Student: What surface of the target does this nanobody cover?

Tutor: The target is ribosome-binding factor A from Ureaplasma. The modelled site spans several beta strands and the neighbouring helices, where hydrophobic side chains lie among charged and polar ones. Every structure and binding outcome here comes from prediction, not from measurement.

Student: The target sequence is: MANEVRVARLESLIKDVINNALANEINDKIAKLARVTAVRLSNDLSVAKIFLDAHKRESMLKVLENVNKVSGLLRSKLAAEWTSYKVPELRFVIDETIDYANHIDELFKKIKQQEN

The starting nanobody is: EVQLVESGGGVVQPGGSLRLSCAASGFILGLYYMSWVRQAPGKGPEWVSSIQNSDGNTLYADSVKGRFTISRDNSKNTLYLQMNSLRPEDTALYYCARDSVYSFDPSSISDFDHSSQGTLVTVSS

In silico complex, binder last:
């Protein structure tokens, strides 16, 4: 059983490694706009949910797509720092807790404008 | 306000096809894992299929693999389920659902945070 302190330390490690990789170690201009705001590990440590935000929230759909394209590289960067037996699968999701109402409205408006 | 409105249900013969649609409003569908769920008469809900917010990877219940195809159109903010080679046991109320960003299992029905009301699909000869 992983205790809460060990899980929190692993979540913090993942957050730091992925943020550094996004900022300094990948070569994708759009993915570099992402910032990891939180990490949640599953109880068996097999899956890490990586919560993302971006400086310009209207671009979050494109940012998410581009982060997913480099997810293997990001997992490799984590593997270099990972001390447990198995590196978690990374799943990237939107962080809903920051400017939720304004962000959703702005993204929806952009999609409608692109259709015109 | 988050809304999901489905359509496309009906009566079809075994071996036939239907396409279900689920129009989303109040959120951008492509940012979320989205699922189809069905509930047959007298039974509990059964997860059918999910489409992931990344690269569009898809998951299917074993009972529908090879016959059903989940897809989405981000320009119309709409989720689809193409159902081919329909069988009488596919008869159910079908609804779409949005997965919580906190869920670790896209097939876990209890982790959906919004769902549509459902459209009836009846497969009978």
């Amino acid at each position: 059983m992983a205790n809460e302190v060990r899980v929190a330390r692993l979540e913090s490690l993942i957050k730091d490694v992925i943020n550094n990789a996004l900022a300094n170690e990948i070569n994708d201009k759009i993915a570099k706009l992402a910032r990891v705001t939180a990490v949640r590990l599953s109880n068996d440590l097999s899956v890490a949910k990586i919560f993302l935000d971006a400086h310009k929230r209207e671009s979050m759909l494109k940012v998410l797509e581009n982060v997913n394209k480099v997810s293997g590289l990001l997992r490799s960067k984590l593997a270099a720092e990972w001390t447990s037996y198995k590196v978690p699968e990374l799943r990237f999701v939107i962080d809903e807790t920051i400017d939720y109402a304004n962000h959703i409205d702005e993204l929806f408006k952009k999609i409608k404008q692109q259709e015109n | 306000e988050v809304q999901l409105v489905e359509s496309g249900g009906g009566v079809v013969q075994p071996g036939g096809s239907l396409r279900l649609s689920c129009a989303a409003s109040g959120f951008i569908l492509g940012l979320y894992y989205m699922s189809w769920v069905r509930q047959a008469p007298g039974k509990g809900p059964e997860w059918v299929s999910s489409i992931q917010n990344s690269d569009g990877n898809t998951l299917y219940a074993d009972s529908v693999k090879g016959r059903f195809t989940i897809s989405r159109d981000n320009s119309k903010n709409t989720l689809y389920l193409q159902m081919n080679s329909l069988r009488p046991e596919d008869t159910a109320l079908y609804y779409c659902a949005r997965d919580s960003v906190y869920s670790f299992d896209p097939s876990s029905i209890s982790d959906f945070d919004h769902s549509s009301q459902g459209t009836l699909v009846t497969v009978s000869s």

Numbering runs sequentially along each chain, with no antibody scheme. How does S107→R, in the binder's CDR3 loop, alter the interaction?

Tutor: The predicted interaction is enhanced, and this becomes the best design so far. The starting design, with S107, has no reliable placement on the target. The variant does, yet its long, positive R107 makes no lasting contact there, so the contacts don't explain the gain.

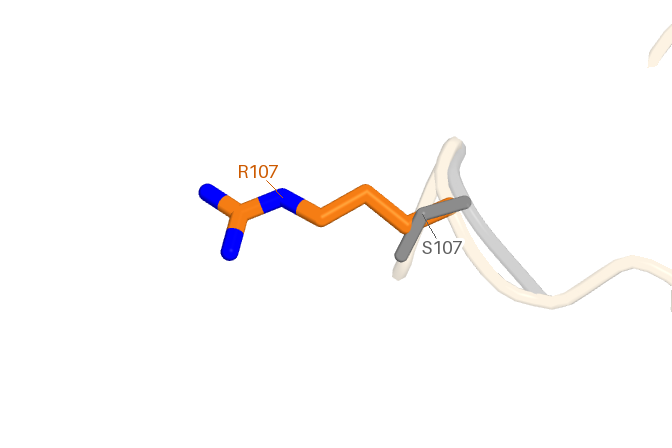
The binder's S107→R, with the old side chain gray and the new one orange; target residues are blue in close-ups, but none is near enough here. Dashes in these pictures mark polar contacts in a single prediction; the text goes by what most predictions agree on, which may be fewer bonds.

Student: After D55→G in CDR2 and D111→G in CDR3, how does it compare with the best design so far?

Tutor: It is predicted to bind better, and both mutations carry forward. Binder D55 only grazes target N68, while D111 and the two glycines have no steady contact. Elsewhere, binder I28 replaces N74 against target L61, binder Q52 settles against target N68, and binder S100 gains a backbone hydrogen bond to target K49. Less charge or more flexibility may let the loops adjust, but neither mutation can be credited alone.

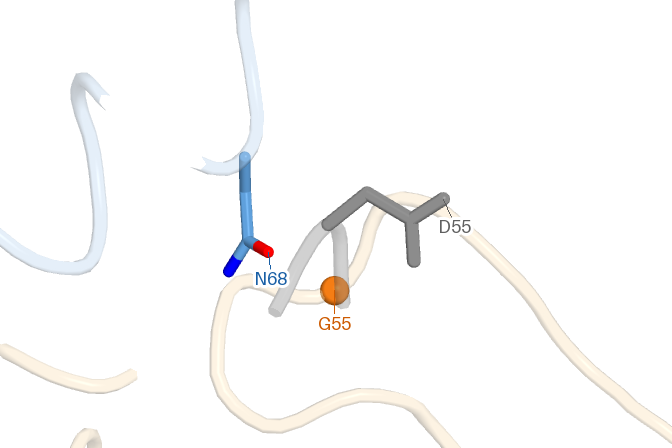
The binder's D55→G beside target N68.

Student: Would you expect G30→N in CDR1, with F104→Y in CDR3, to destabilise the complex?

Tutor: Yes, it is likely much less stable, so neither is kept. Binder G30 brushes target L61 and L64, and binder F104 nestles among target R40, L41, S42, V47 and K49. The variant has no dependable pose. An added hydroxyl might fit that niche poorly, or asparagine might crowd the helix.

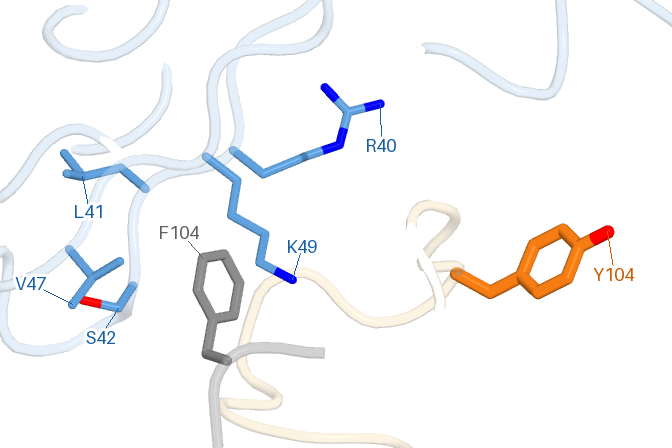
The binder's F104→Y laid onto the earlier pose, with target R40, L41, S42, V47 and K49.

Student: Is V101→D in CDR3 worth it?

Tutor: Probably not; binding is predicted to fall sharply, so valine stays. Binder V101 rests against target F51, V93 and E96 and makes a backbone hydrogen bond to target K49. Aspartate keeps that bond but trades the packing for a negative charge near E96, which probably repels it. Binder Y102 also shifts from target F51 to R40, and binder L31 loses target M60.

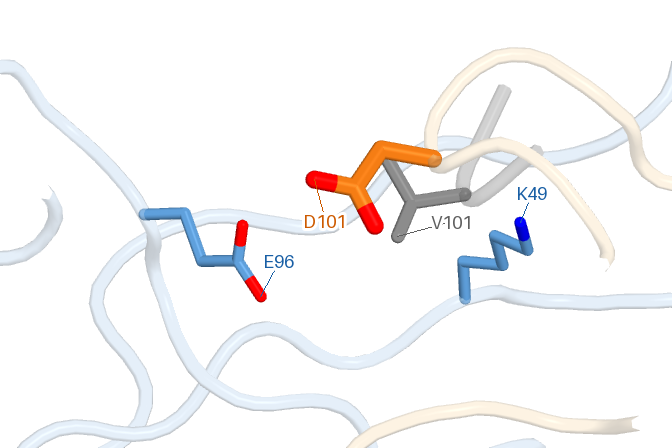
The binder's V101→D with target K49 and E96, the old binder laid onto the new pose.

Student: What do G30→A and the CDR3 mutation Y102→G do to the interaction?

Tutor: The modelled interaction is greatly diminished, and the pair is dropped. Binder Y102 lies against target F51, and glycine removes that ring, while alanine adds a methyl near the target's helix. No convincing pose remains, and either mutation could be responsible.

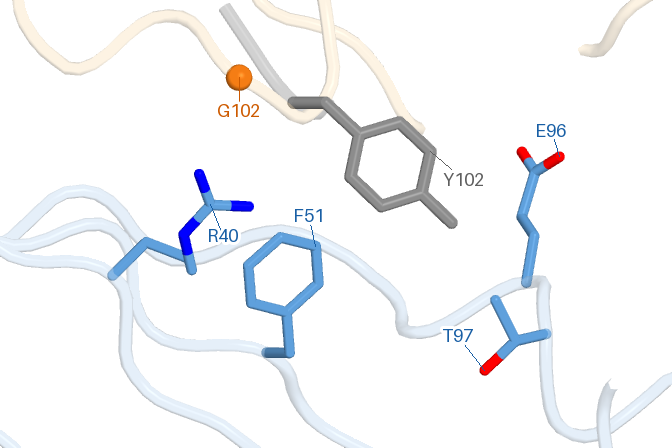
The binder's Y102→G with target R40, F51, E96 and T97.

Student: Following V101→W, how does the binder compare with the best design so far?

Tutor: It is predicted to bind far worse, so V101 remains. Tryptophan is hydrophobic too, but the variant cannot be placed reliably. The space that valine fills beside target F51, V93 and E96 is probably too small for an indole ring.

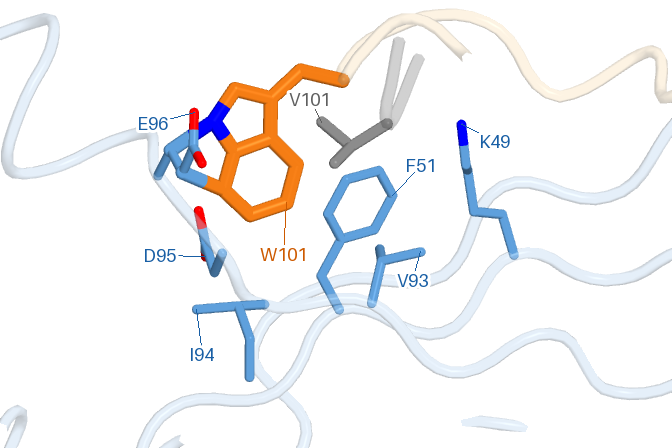
The binder's V101→W with target K49, F51, V93, I94, D95 and E96.

Student: Would Q52→R in CDR2 destabilise the complex?

Tutor: Yes, a large loss of stability is expected, and it is set aside. Binder Q52 touches target N68 and hydrogen bonds to it; with arginine, no clear pose emerges. A longer, positive side chain may be hard to accommodate with target R91 nearby.

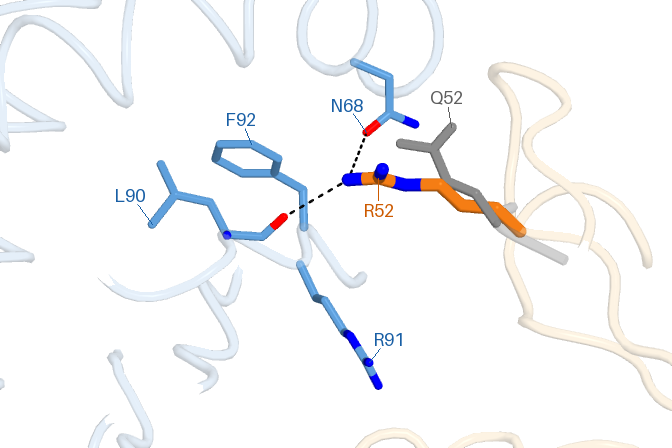
The binder's Q52→R with target N68, L90, R91 and F92.

Student: What about Y32→S in CDR1? Is that worthwhile?

Tutor: Probably not; predicted binding drops steeply, so tyrosine stays. Binder Y32 hydrogen bonds to target E96, whereas the serine variant has no settled placement. Serine also has a hydroxyl, but presumably cannot reach as far without the ring.

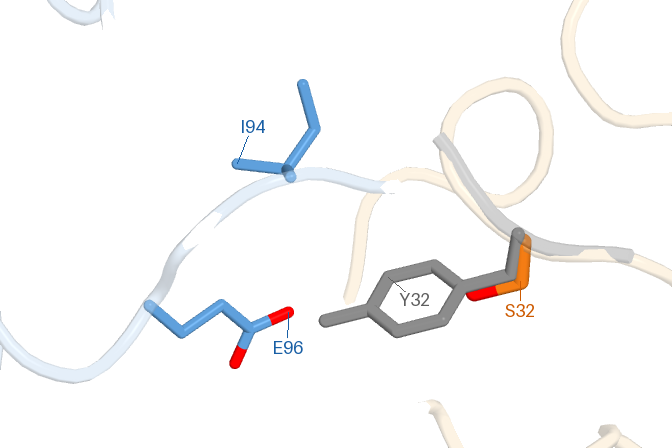
The binder's Y32→S with target I94 and E96.

Student: How does F104→A alter the interaction?

Tutor: It is greatly weakened in the prediction, and F104 is retained. Alanine removes the ring that sits among target R40, L41, S42, V47 and K49, and the pose becomes uncertain. This step isolates the position, and suggests that a methyl cannot fill a niche lined by aliphatic residues and the carbon stems of arginine and lysine.

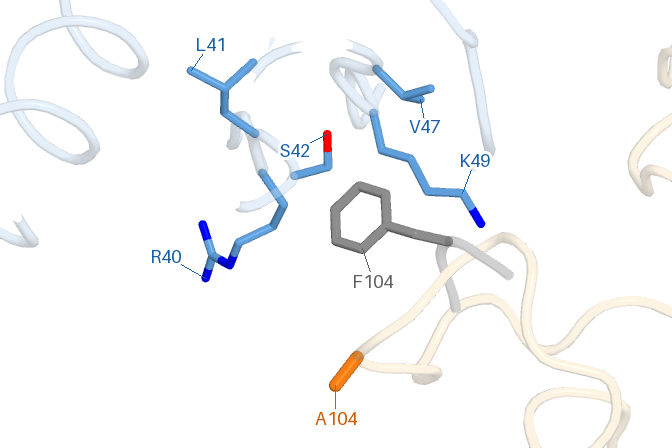
The binder's F104→A laid onto the earlier pose, with target R40, L41, S42, V47 and K49.

Student: With Q52→S and Y102→T together, how does binding compare?

Tutor: It is computed to be far worse than in the best design so far, so neither carries forward. No trustworthy pose is found. Both side chains shrink, so serine may fall short of target N68, and threonine may cover target F51 poorly. Their effects can't be separated here.

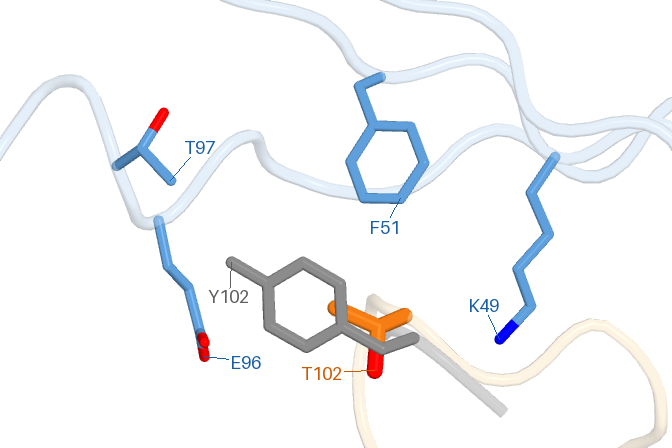
The binder's Y102→T laid onto the earlier pose, with target K49, F51, E96 and T97.

Student: Would you expect I28→L and L31→E, both in CDR1, to destabilise the complex?

Tutor: Yes, severe destabilisation is predicted, and both are discarded. Binder I28 leans on target L61, and binder L31 on target M60, L61 and I94. The variant lacks a reliable pose. Burying glutamate's charge in that hydrophobic patch is a plausible cost, though the altered branching at binder position 28 could contribute.

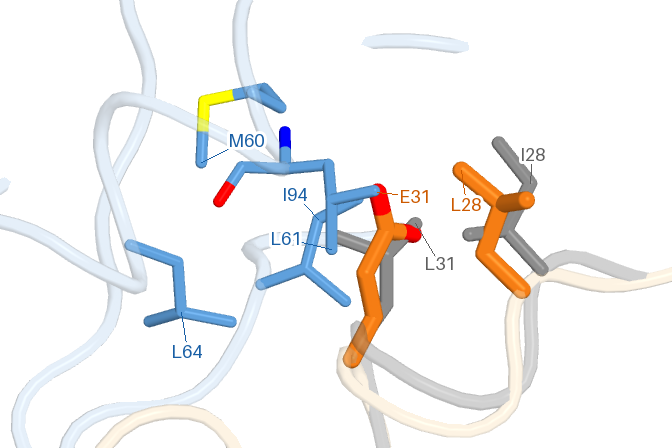
The binder's L31→E and I28→L laid onto the earlier pose, with target M60, L61, L64 and I94.

Student: Is it worth combining Y33→D in CDR1 with V101→P?

Tutor: Not for binding; little change is expected, and the best design so far stands. Binder Y33 lies against target R91 and V93, while D33 forms a salt bridge with R91. Binder P101 keeps valine's contacts except target F51. Binder R98 gains a salt bridge to target E96, but binder Q52 and S54 lose their hydrogen bonds to target N68, with Q52 moving against target R91. Gains and losses may cancel.

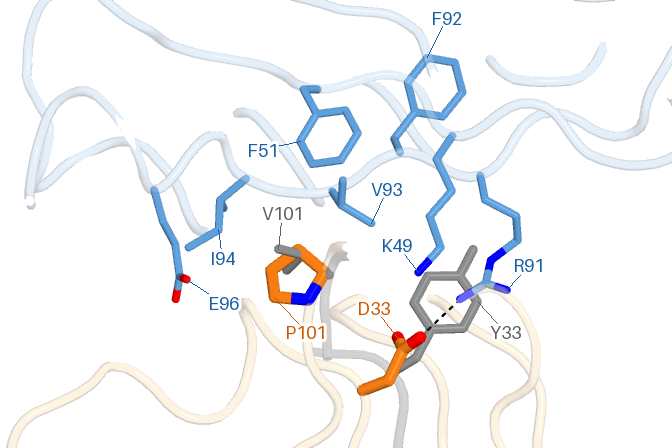
The binder's V101→P and Y33→D with target K49, F51, R91, F92, V93, I94 and E96.

Student: How does Y33→D alone alter the interaction?

Tutor: The predicted interaction is greatly enhanced, making this the best design so far. Tyrosine's contacts with target R91 and V93 go, and D33 has no steady partner here. Elsewhere, binder R98 forms a salt bridge with target E96, binder L31 reaches target L64, and binder Y102 reaches target R40, although binder Q52 and S54 give up contacts with target N68. Removing the bulky ring may let the loops seat better. The comparison also suggests that proline offsets this benefit in the previous step.

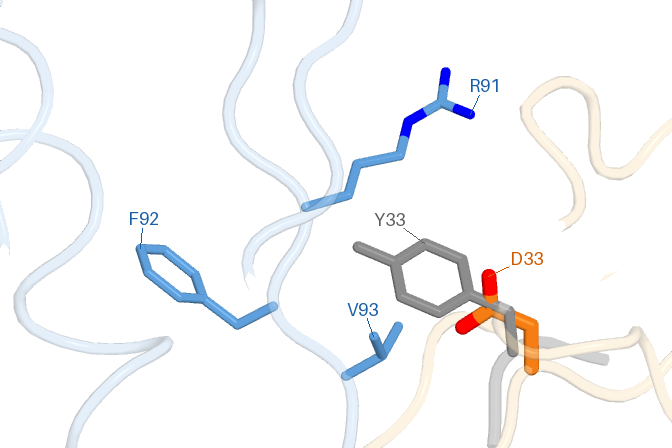
The binder's Y33→D with target R91, F92 and V93.

Student: Following R98→N, at the base of CDR3, how does the binder compare with that design?

Tutor: It is predicted to bind worse, so R98 stays. Short, neutral asparagine loses the salt bridge to target E96 and finds no replacement, which suggests that the charge pair matters. Binder S54 and N57 pick up contacts with target N68 and E89 respectively, but other contacts go, including binder F104's backbone hydrogen bond to target R91.

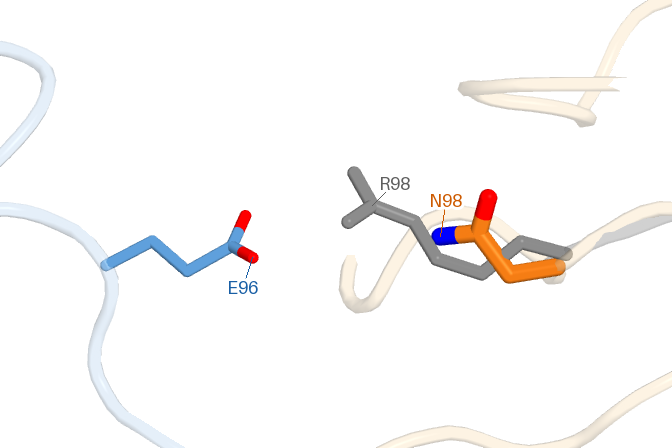
The binder's R98→N beside target E96.

Student: Would V101→G with Y102→G destabilise the complex?

Tutor: Yes, it is likely destabilised, and the pair is not kept. The backbone hydrogen bond from binder position 101 to target K49 survives, but the two side chains' packing against target R40, F51, V93 and E96 disappears. Among other shifts, binder D33 pairs with target R91, while binder R98 parts from target E96. Two glycines probably leave the loop looser and this surface poorly covered.

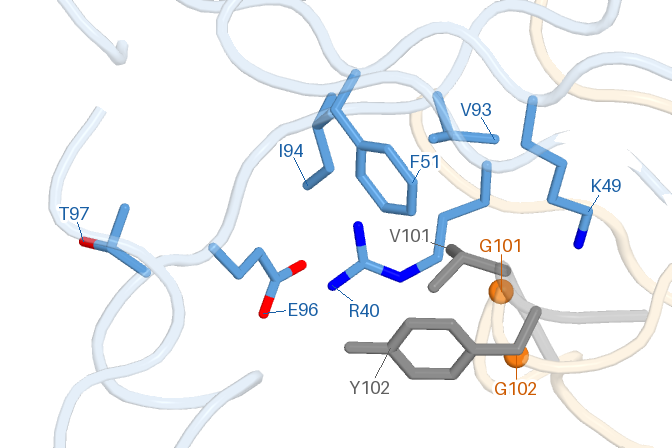
The binder's V101→G and Y102→G with target R40, K49, F51, V93, I94, E96 and T97.

Student: And Y102→H, is that worth making?

Tutor: Not for binding, which is expected to stay about the same, so Y102 remains. Histidine loses tyrosine's contact with target R40 but still lies against target F51. A smaller aromatic ring appears to be enough here.

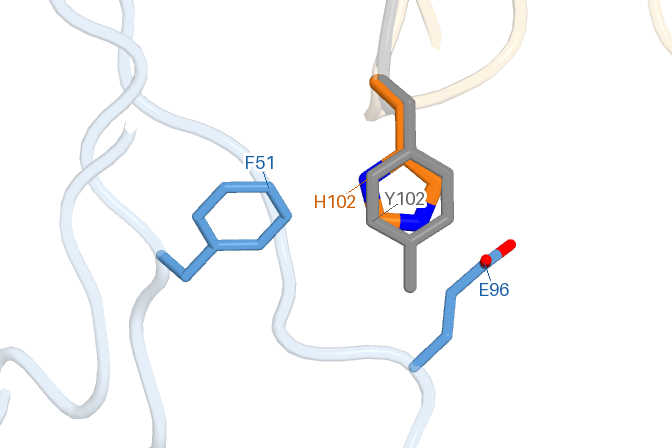
The binder's Y102→H with target F51 and E96, the old binder laid onto the new pose.

Student: What does D105→L in CDR3 do to the interaction?

Tutor: The modelled interaction is diminished, so aspartate is kept. Binder D105 only skims target R91, and leucine makes no steady contact. The neighbouring binder F104 loses its backbone hydrogen bond to R91. Aspartate may help position this stretch of loop near the positive charge.

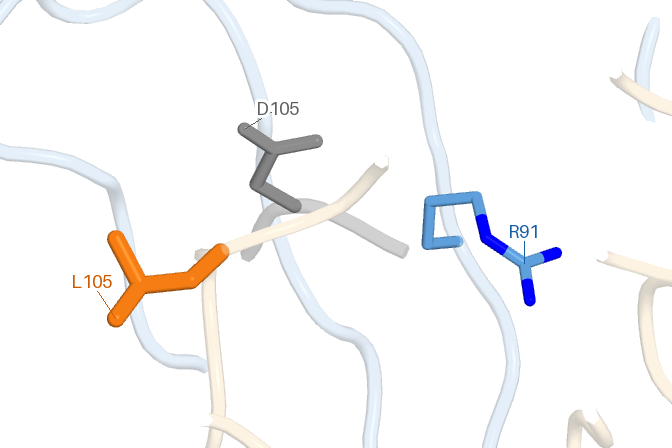
The binder's D105→L beside target R91.

Student: Which design ranks best overall?

Tutor: The one carrying Y33→D, D55→G, S107→R and D111→G. It has a confidently modelled interface and is predicted to bind far better than the start. Its sequence is: EVQLVESGGGVVQPGGSLRLSCAASGFILGLYDMSWVRQAPGKGPEWVSSIQNSGGNTLYADSVKGRFTISRDNSKNTLYLQMNSLRPEDTALYYCARDSVYSFDPRSISGFDHSSQGTLVTVSS

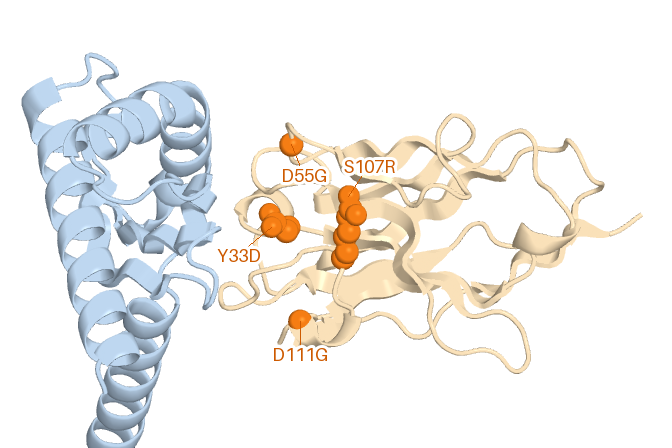
The whole final complex, with the target pale blue, the binder pale orange and the side chains that differ from the start as orange spheres.

Student: So what does this target want from a binder?

Tutor: The predictions favor close packing of CDR3 against the target's strands. That means phenylalanine at binder position 104 in the niche around target L41 and V47, a compact valine at 101 against target F51 and V93, and a ring at 102, tyrosine or histidine, on target F51. Backbone hydrogen bonds to target K49 and R91 accompany that packing.

Around it, they favor binder R98 and Y32 as long-reaching partners for target E96. Hydrophobic binder L31 covers target M60, L61, L64 and I94, though no single mutation isolates its role, and polar binder N53 and S54 hydrogen bond to target N68. In the binder, aspartate is preferred to tyrosine at 33 and to leucine at 105, and arginine to serine at 107, despite little or no direct contact.

As for what to avoid in the binder, the predictions argue against negative charge or great bulk at 101, arginine at 52, and cutting back the side chains at 32, 98 and 104.